Mutating a minibinder against a bacterial response regulator

Target, a bacterial response regulator: MSTTRILLVEDDPLLRELVEMVLEVEGYSVACADNGAAGLEQAERDAFHLVILDLLMPVMDGMRFLEEFRRSAERRPPVLVLSASTTPDMTDRALRAGAAAVARKPIDQEELLGLVRSLLEREQSEAGTGNAGKSNGGA

Starting binder, 75 residues: SKKRRKRFLKLAKKLDESEEANEEMREFLASLTNKEIIDLFADFVENVESEEDMRRMQRAAKFFRRELRRRRRAR

In silico complex, binder last:
């Protein structure tokens, strides 16, 4: 039995807590970063099955996170982007930068969990050859 | 519920003023389901209007998280 690990990159402390709570109740293991640079560091140290990323962050915005994450040739889980604005232009920019999906804030809990499940199912289906072959060490 | 929301607000204003106030919050949260806890917090995330409210809710969030984690460990 393995626990699904999600990286949440969100600088709004209340939204970060909310999303973490929603995910933890569903049995996911959540690691948090409050800026893009910290998020990239965590993604390099640990394996995650999904990244949830807020686009609008003051230290390193989500678009820059996506650009830097895409340039890493290492294992790249899907990225679910959270945005206060889901205009076609913003959504298109996020998808072109490598986002797997875009969700609108404020967050509908059922919508969030549906997207998370969908992306995780896709990740397992497509990435089952390389990454899943190695044991996750540790506790 | 409106009644739970109102009581939460009263308790959140008193957090960190005394250990008695903190214990009252823990007891309140322990009486709620996971869904009720999350719904309460989500409502306040949407309604924070000041920096003081923000800090108050950040403190309260620690109590929410601790209770949810306690429940996971008890499984």
């Amino acid at each position: 039995m393995s626990t699904t690990r999600i990286l949440l990159v969100e600088d709004d402390p209340l939204l970060r807590e909310l999303v973490e709570m929603v995910l933890e109740v569903e049995g996911y293991s959540v690691a948090c970063a409050d800026n893009g640079a910290a998020g990239l560091e965590q993604a390099e140290r640990d394996a995650f099955h999904l990244v949830i990323l807020d686009l609008l962050m003051p230290v390193m915005d989500g678009m820059r996170f996506l650009e830097e994450f895409r340039r890493s040739a290492e294992r790249r889980p899907p990225v679910l982007v959270l945005s206060a604005s889901t205009t076609p232009d913003m959504t298109d920019r996020a998808l072109r930068a490598g986002a797997a999906a875009v969700a609108r804030k404020p967050i509908d809990q059922e919508e969030l969990l549906g997207l998370v499940r969908s992306l995780l199912e896709r990740e397992q289906s497509e990435a089952g050859t390389g990454n899943a072959g190695k044991s996750n060490g540790g506790a | 519920s409106k009644k739970r929301r109102k009581r939460f607000l009263k308790l959140a204003k008193k957090l960190d003023e005394s250990e008695e106030a903190n214990e009252e919050m823990r007891e309140f949260l322990a009486s709620l389901t996971n869904k009720e806890i999350i719904d309460l917090f989500a409502d306040f995330v949407e309604n924070v209007e000041s920096e003081e409210d923000m800090r108050r809710m950040q403190r309260a969030a620690k109590f929410f998280r601790r209770e949810l984690r306690r429940r996971r460990r008890a499984r």

The site centers on a target helix that presents nonpolar Pro13, Leu14, Leu15, Leu18, Met21, Val22 and Val25 beside acidic Glu17, Glu20 and Glu24. Target Lys105, Pro106, Ile107 and Gln109 lie alongside. The binder meets this surface with its third and fourth helices.

All structures and binding outcomes here are computed, and none has been checked by experiment. Each design is compared with the reference, the best design so far, which at first is the starting binder.

The first design carries R65F, and predicted binding is greatly reduced. In the reference, binder Arg65 on helix 4 forms salt bridges with target Glu17, Glu20 and Glu24 and lies against Met21. With phenylalanine, no reliable bound arrangement emerges. The likely cause is that an uncharged ring cannot pair with this acidic row.

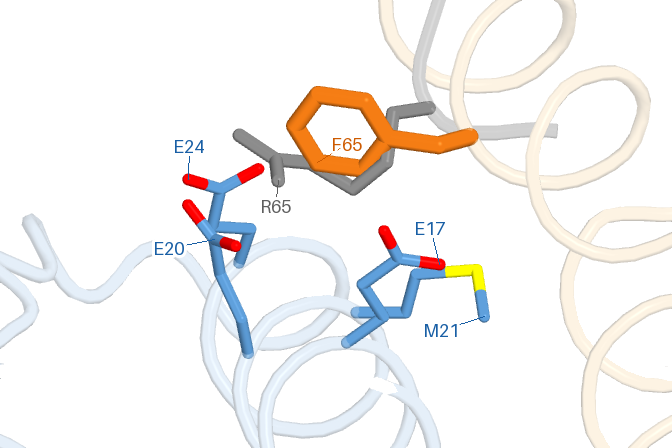
R65F beside target Glu17, Glu20, Met21 and Glu24, with the old side chain gray, the new one orange and the target's residues blue. Each close-up shows one of several predicted models, with close polar atoms joined by dashes; a bond that most other predictions lack is treated as absent in the text.

With M57L/A61V/R69K, all on helix 4, predicted binding is reduced. Binder Leu57 still meets target Leu14 and Val61 still meets Glu17, while Lys69 gives up the arginine's faint contact with Glu24. Binder Glu46 and Val48 also lose hold of target Pro106 and Leu14. The binder may sit a little differently, but no single mutation can be blamed.

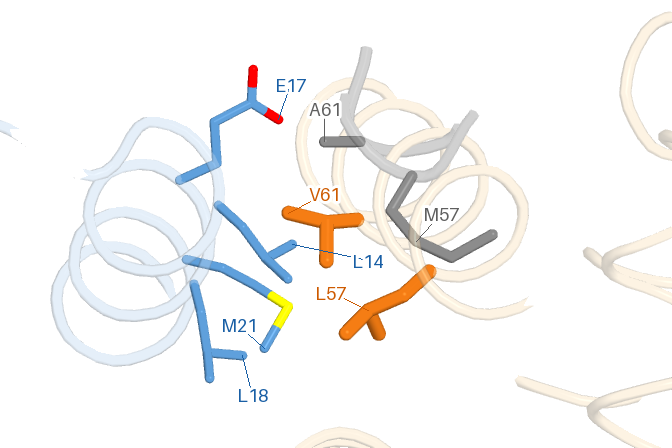
A61V and M57L with target Leu14, Glu17, Leu18 and Met21.

I38F, on helix 3, reduces predicted binding. Binder Ile38 rests against target Val22 and Gln109, and the ring extends this to Met21 and Val25. However, binder Asp39 loses its hydrogen bond to Gln109, Phe41 leaves target Leu14, and Glu46 leaves Pro106. The added bulk seems to displace the rest of the helix.

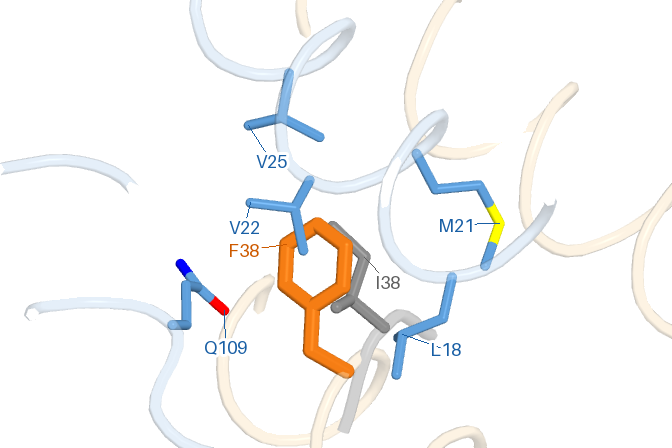
I38F with target Leu18, Met21, Val22, Val25 and Gln109.

M54K, on helix 4, improves predicted binding. Binder Lys54 lies against target Leu14 as the methionine did, and binder Val48 loses its contact there, so the contacts do not explain the gain. Lysine's hydrocarbon stem can cover a leucine, and its charge may suit an acidic target. This design becomes the reference.

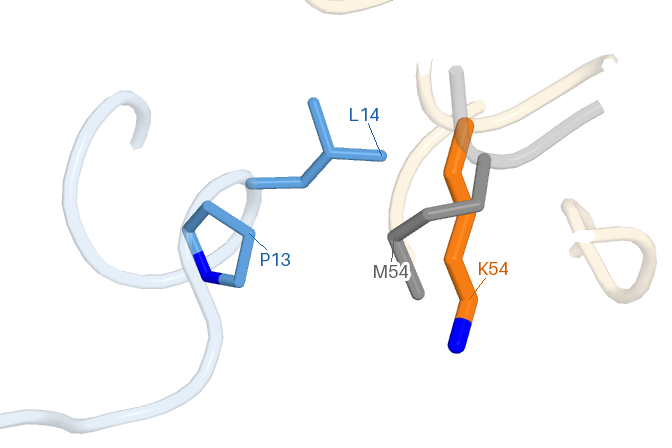
M54K with target Pro13 and Leu14.

Under I38M/E46Q/F64N, predicted binding is sharply reduced. Binder Met38 keeps target Val22 and Val25 and adds Gln109, including a backbone hydrogen bond. Gln46 sits more firmly on target Pro106, and Asn64 stays beside Met21. Yet binder Phe41 loses target Glu17 and Leu18, and Ala42 also loses Leu18. Uncovering that leucine may be costly, as may placing a small polar group against Met21, but the mutations cannot be separated.

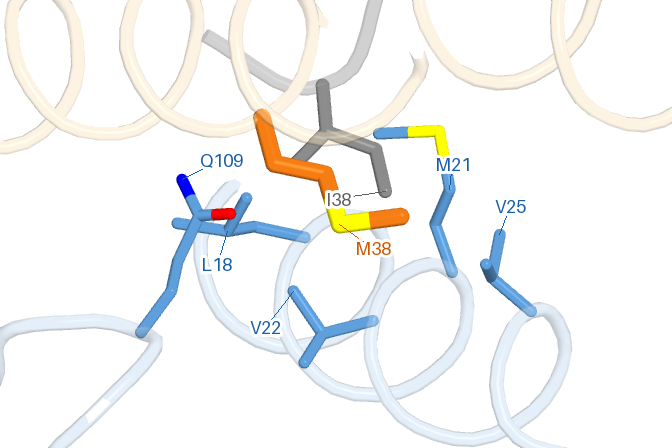
I38M with target Leu18, Met21, Val22, Val25 and Gln109.

A42D, on helix 3, lowers predicted binding. Like the alanine, binder Asp42 touches target Leu18, and it adds a hydrogen bond to Gln109. That bond probably cannot repay the cost of stripping water from a carboxylate pressed against a leucine.

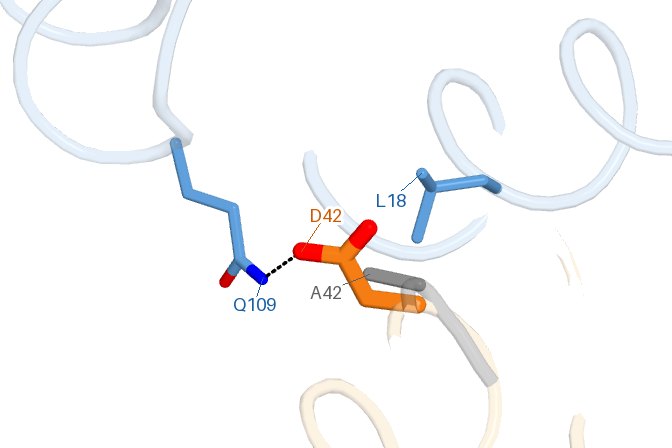
A42D with target Leu18 and Gln109.

For V45M, predicted binding is reduced. Binder Val45 on helix 3 touches target Leu14, whereas methionine also reaches Leu15 and Leu18, and binder Ile38 picks up Met21. The wider contact does not account for the result, though a larger side chain may crowd this spot.

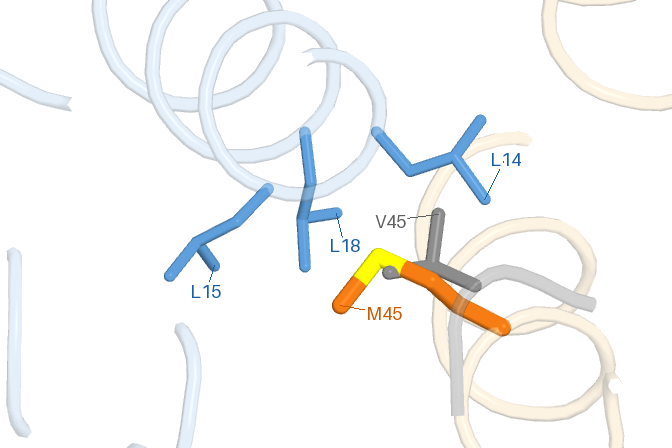
V45M with target Leu14, Leu15 and Leu18.

F41D brings a large reduction in predicted binding. Binder Phe41 on helix 3 spans target Leu14, Glu17, Leu18 and Met21, and with aspartate the complex can no longer be modelled with confidence. A short acid presumably leaves the nonpolar patch uncovered while repelling Glu17.

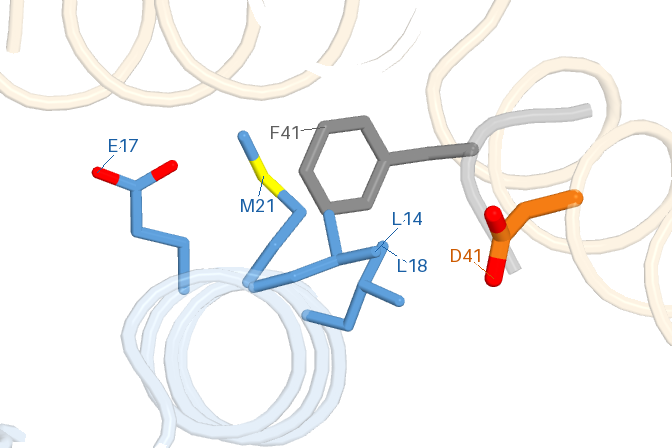
F41D with target Leu14, Glu17, Leu18 and Met21.

At the same position, F41M reduces predicted binding. Binder Met41 retains target Leu14, Leu18 and Met21 but misses Glu17. The loss is smaller than with aspartate, suggesting that nonpolar character is essential here and that a broad, rigid ring fits better than a flexible chain.

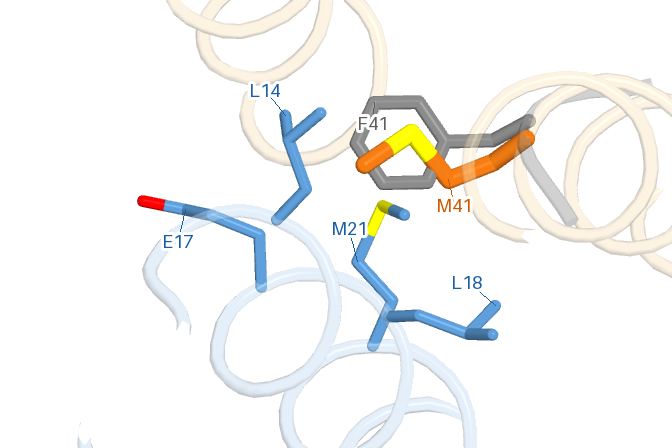
F41M with target Leu14, Glu17, Leu18 and Met21.

With E46W, on helix 3, predicted binding is improved. Binder Glu46 only grazes target Pro106, whereas tryptophan lies against Leu15, Leu18, Lys105 and Pro106. Binder Val45 now reaches Leu18 too. The large ring appears to bury nonpolar surface that glutamate left open. This design is the new reference, carrying M54K/E46W.

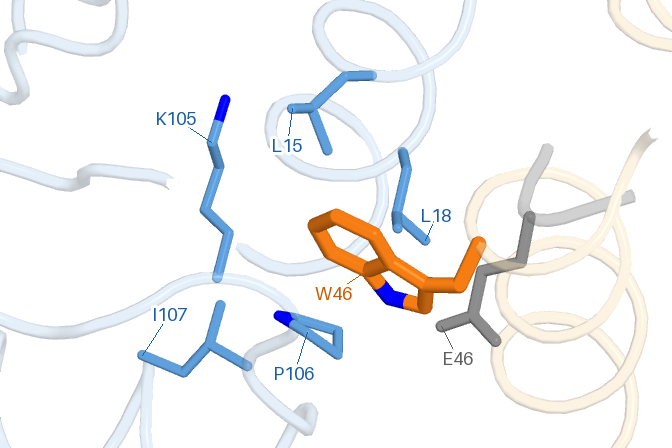
E46W with target Leu15, Leu18, Lys105, Pro106 and Ile107.

K6E/Q58L/R65K leaves predicted binding essentially unchanged. Binder position 6, on helix 1, stays clear of the target. Leu58 on helix 4 adds target Pro13 to the glutamine's contact with Leu14. Lys65 keeps the salt bridge to target Glu17, adds one to Glu20 and touches Met21. Retaining the positive charge seems tolerable, although opposing effects could be cancelling. These mutations are not kept.

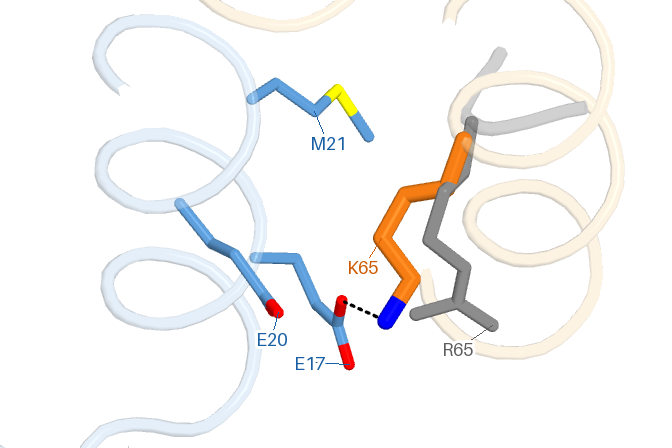
R65K with target Glu17, Glu20 and Met21.

K13R/Q58L/K62P improves predicted binding. Binder Leu58 again covers target Pro13 and Leu14, and Lys54 now reaches Pro13, while Ile38 loses Val25. Neither binder Arg13 nor Pro62 makes lasting contact with the target. Leucine suits this nonpolar patch, but Q58L was also in the previous design, and a proline within helix 4 could alter its shape, so the credit remains shared. All three mutations enter the reference.

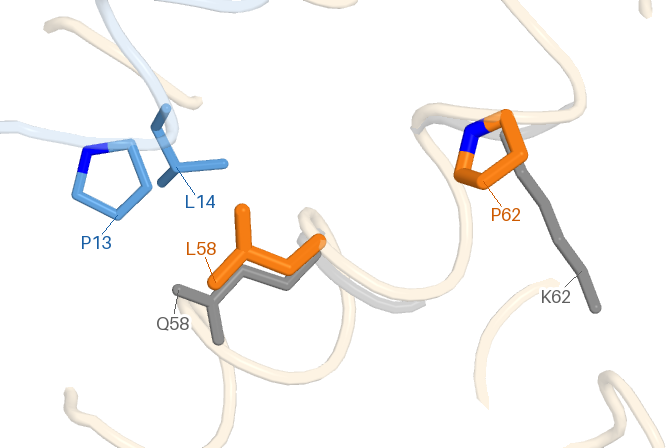
Q58L and K62P with target Pro13 and Leu14.

Predicted binding is reduced by F44V. Neither side chain at this helix 3 position engages the target, yet binder Lys54 loses target Pro13. The phenylalanine may support the binder's own core, holding the contacting helices in place.

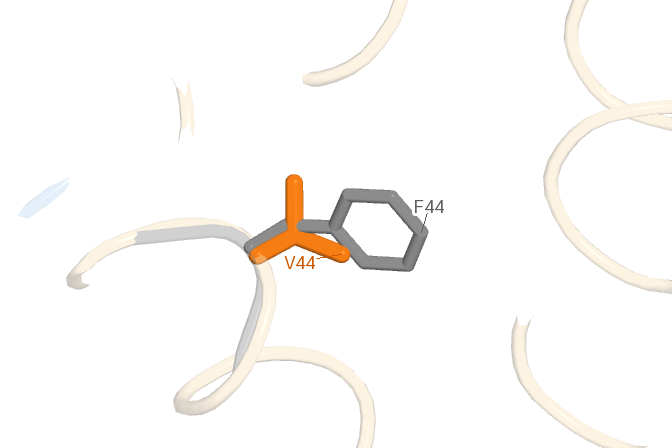
F44V, with no target residue near enough to draw.

For N34T/V45I/V48L, predicted binding is reduced. Binder Thr34 on helix 3 meets target Val25 more firmly than asparagine did, loop residue Leu48 brushes Leu14, and Asp39 regains its hydrogen bond to Gln109. However, Ile45 touches only target Leu14, where valine also reached Leu15 and Leu18, and binder Lys54 loses Pro13. Gains at the edges apparently fail to offset weaker central packing.

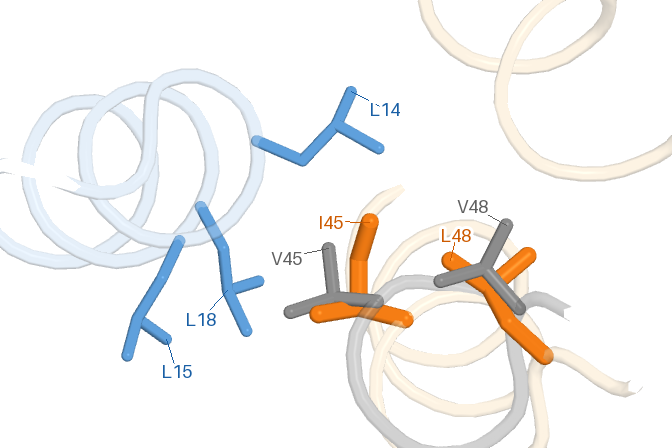
V45I and V48L with target Leu14, Leu15 and Leu18.

E23R/V45I/R65K lowers predicted binding. Binder position 23, on helix 2, stays off the target. Lys65 preserves the salt bridges to target Glu17 and Glu20, but Ile45 misses Leu15 and binder Trp46 loses Lys105. Other binder residues gain contacts: Ile38 with target Val25, Asp39 with Gln109, and Arg69 with Glu20. Poorer packing around positions 45 and 46 is a plausible cause, though this combination cannot establish it.

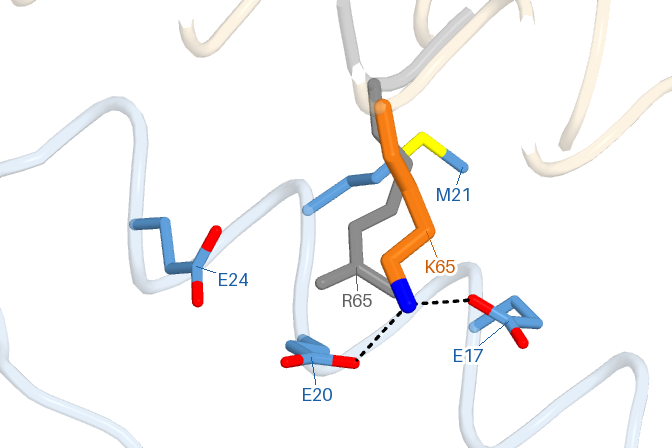
R65K with target Glu17, Glu20, Met21 and Glu24.

With V45I alone, predicted binding is reduced. Binder Ile45 touches target Leu14, Leu15 and Leu18 just as valine does, while Ile38 gains Val25 and Lys54 loses Pro13. Together with V45M, this suggests a tight space where extra bulk shifts the binder. It may also account for part of the loss in the two preceding designs.

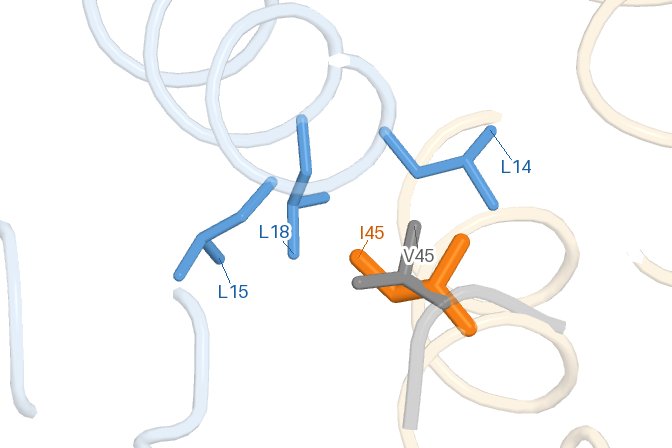
V45I with target Leu14, Leu15 and Leu18.

N22E, on helix 2, makes no appreciable difference to predicted binding, and the reference stays. Neither side chain reaches the target. Binder Lys54 loses target Pro13 here too, so that contact alone is unlikely to explain the earlier reductions.

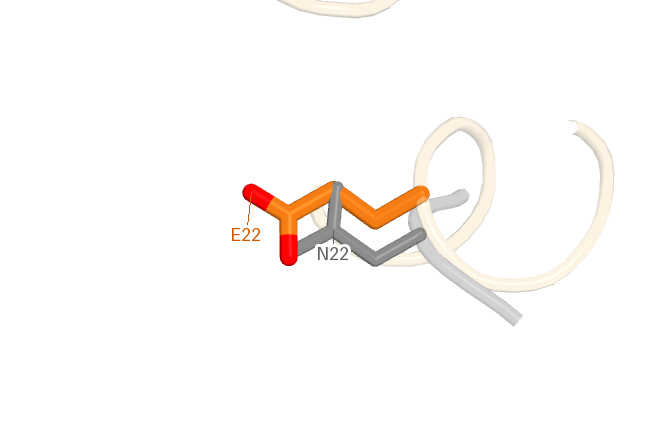
N22E, with no target residue near enough to draw.

The best design overall carries K13R/E46W/M54K/Q58L/K62P. Its interface is modelled with confidence, and its predicted binding is greatly improved over the starting binder.

Final binder: SKKRRKRFLKLARKLDESEEANEEMREFLASLTNKEIIDLFADFVWNVESEEDKRRMLRAAPFFRRELRRRRRAR

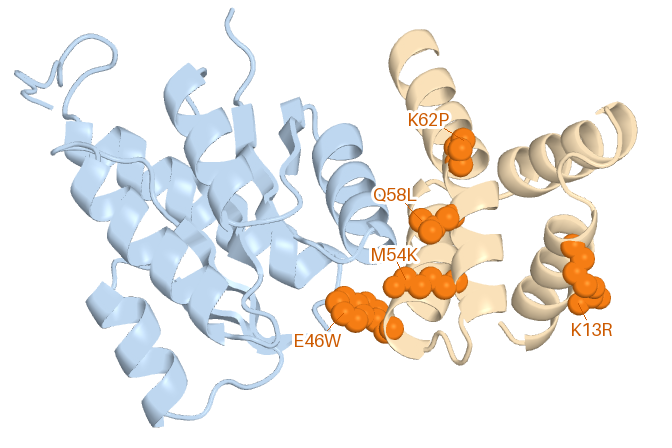
The whole final complex, with the target pale blue, the binder pale orange and the side chains that differ from the start as orange spheres.

The predictions favor a closely fitted nonpolar face on binder helix 3. Phe41 supplies a ring over target Leu18 and Met21, and Trp46 supplies another across Leu15, Leu18, Lys105 and Pro106. Around them, modest side chains do best among those tried: Ile38 against target Val22, Ala42 against Leu18, and Val45 among the leucines.

On helix 4, the predictions favor a positive charge at position 65, facing target Glu17 and Glu20, and lysine over methionine at 54. In the final model, binder Lys54, Met57 and Leu58 cover target Leu14, Phe64 and Leu68 cover Met21, and Arg69 and Arg72 engage Glu24, though of these only position 54 was changed on its own.

The predictions argue against acids at binder positions 41 and 42, extra bulk at 38 and 45, an uncharged ring at 65, and shrinking Phe44. An added contact is no guarantee of better predicted binding, especially when neighboring residues lose theirs.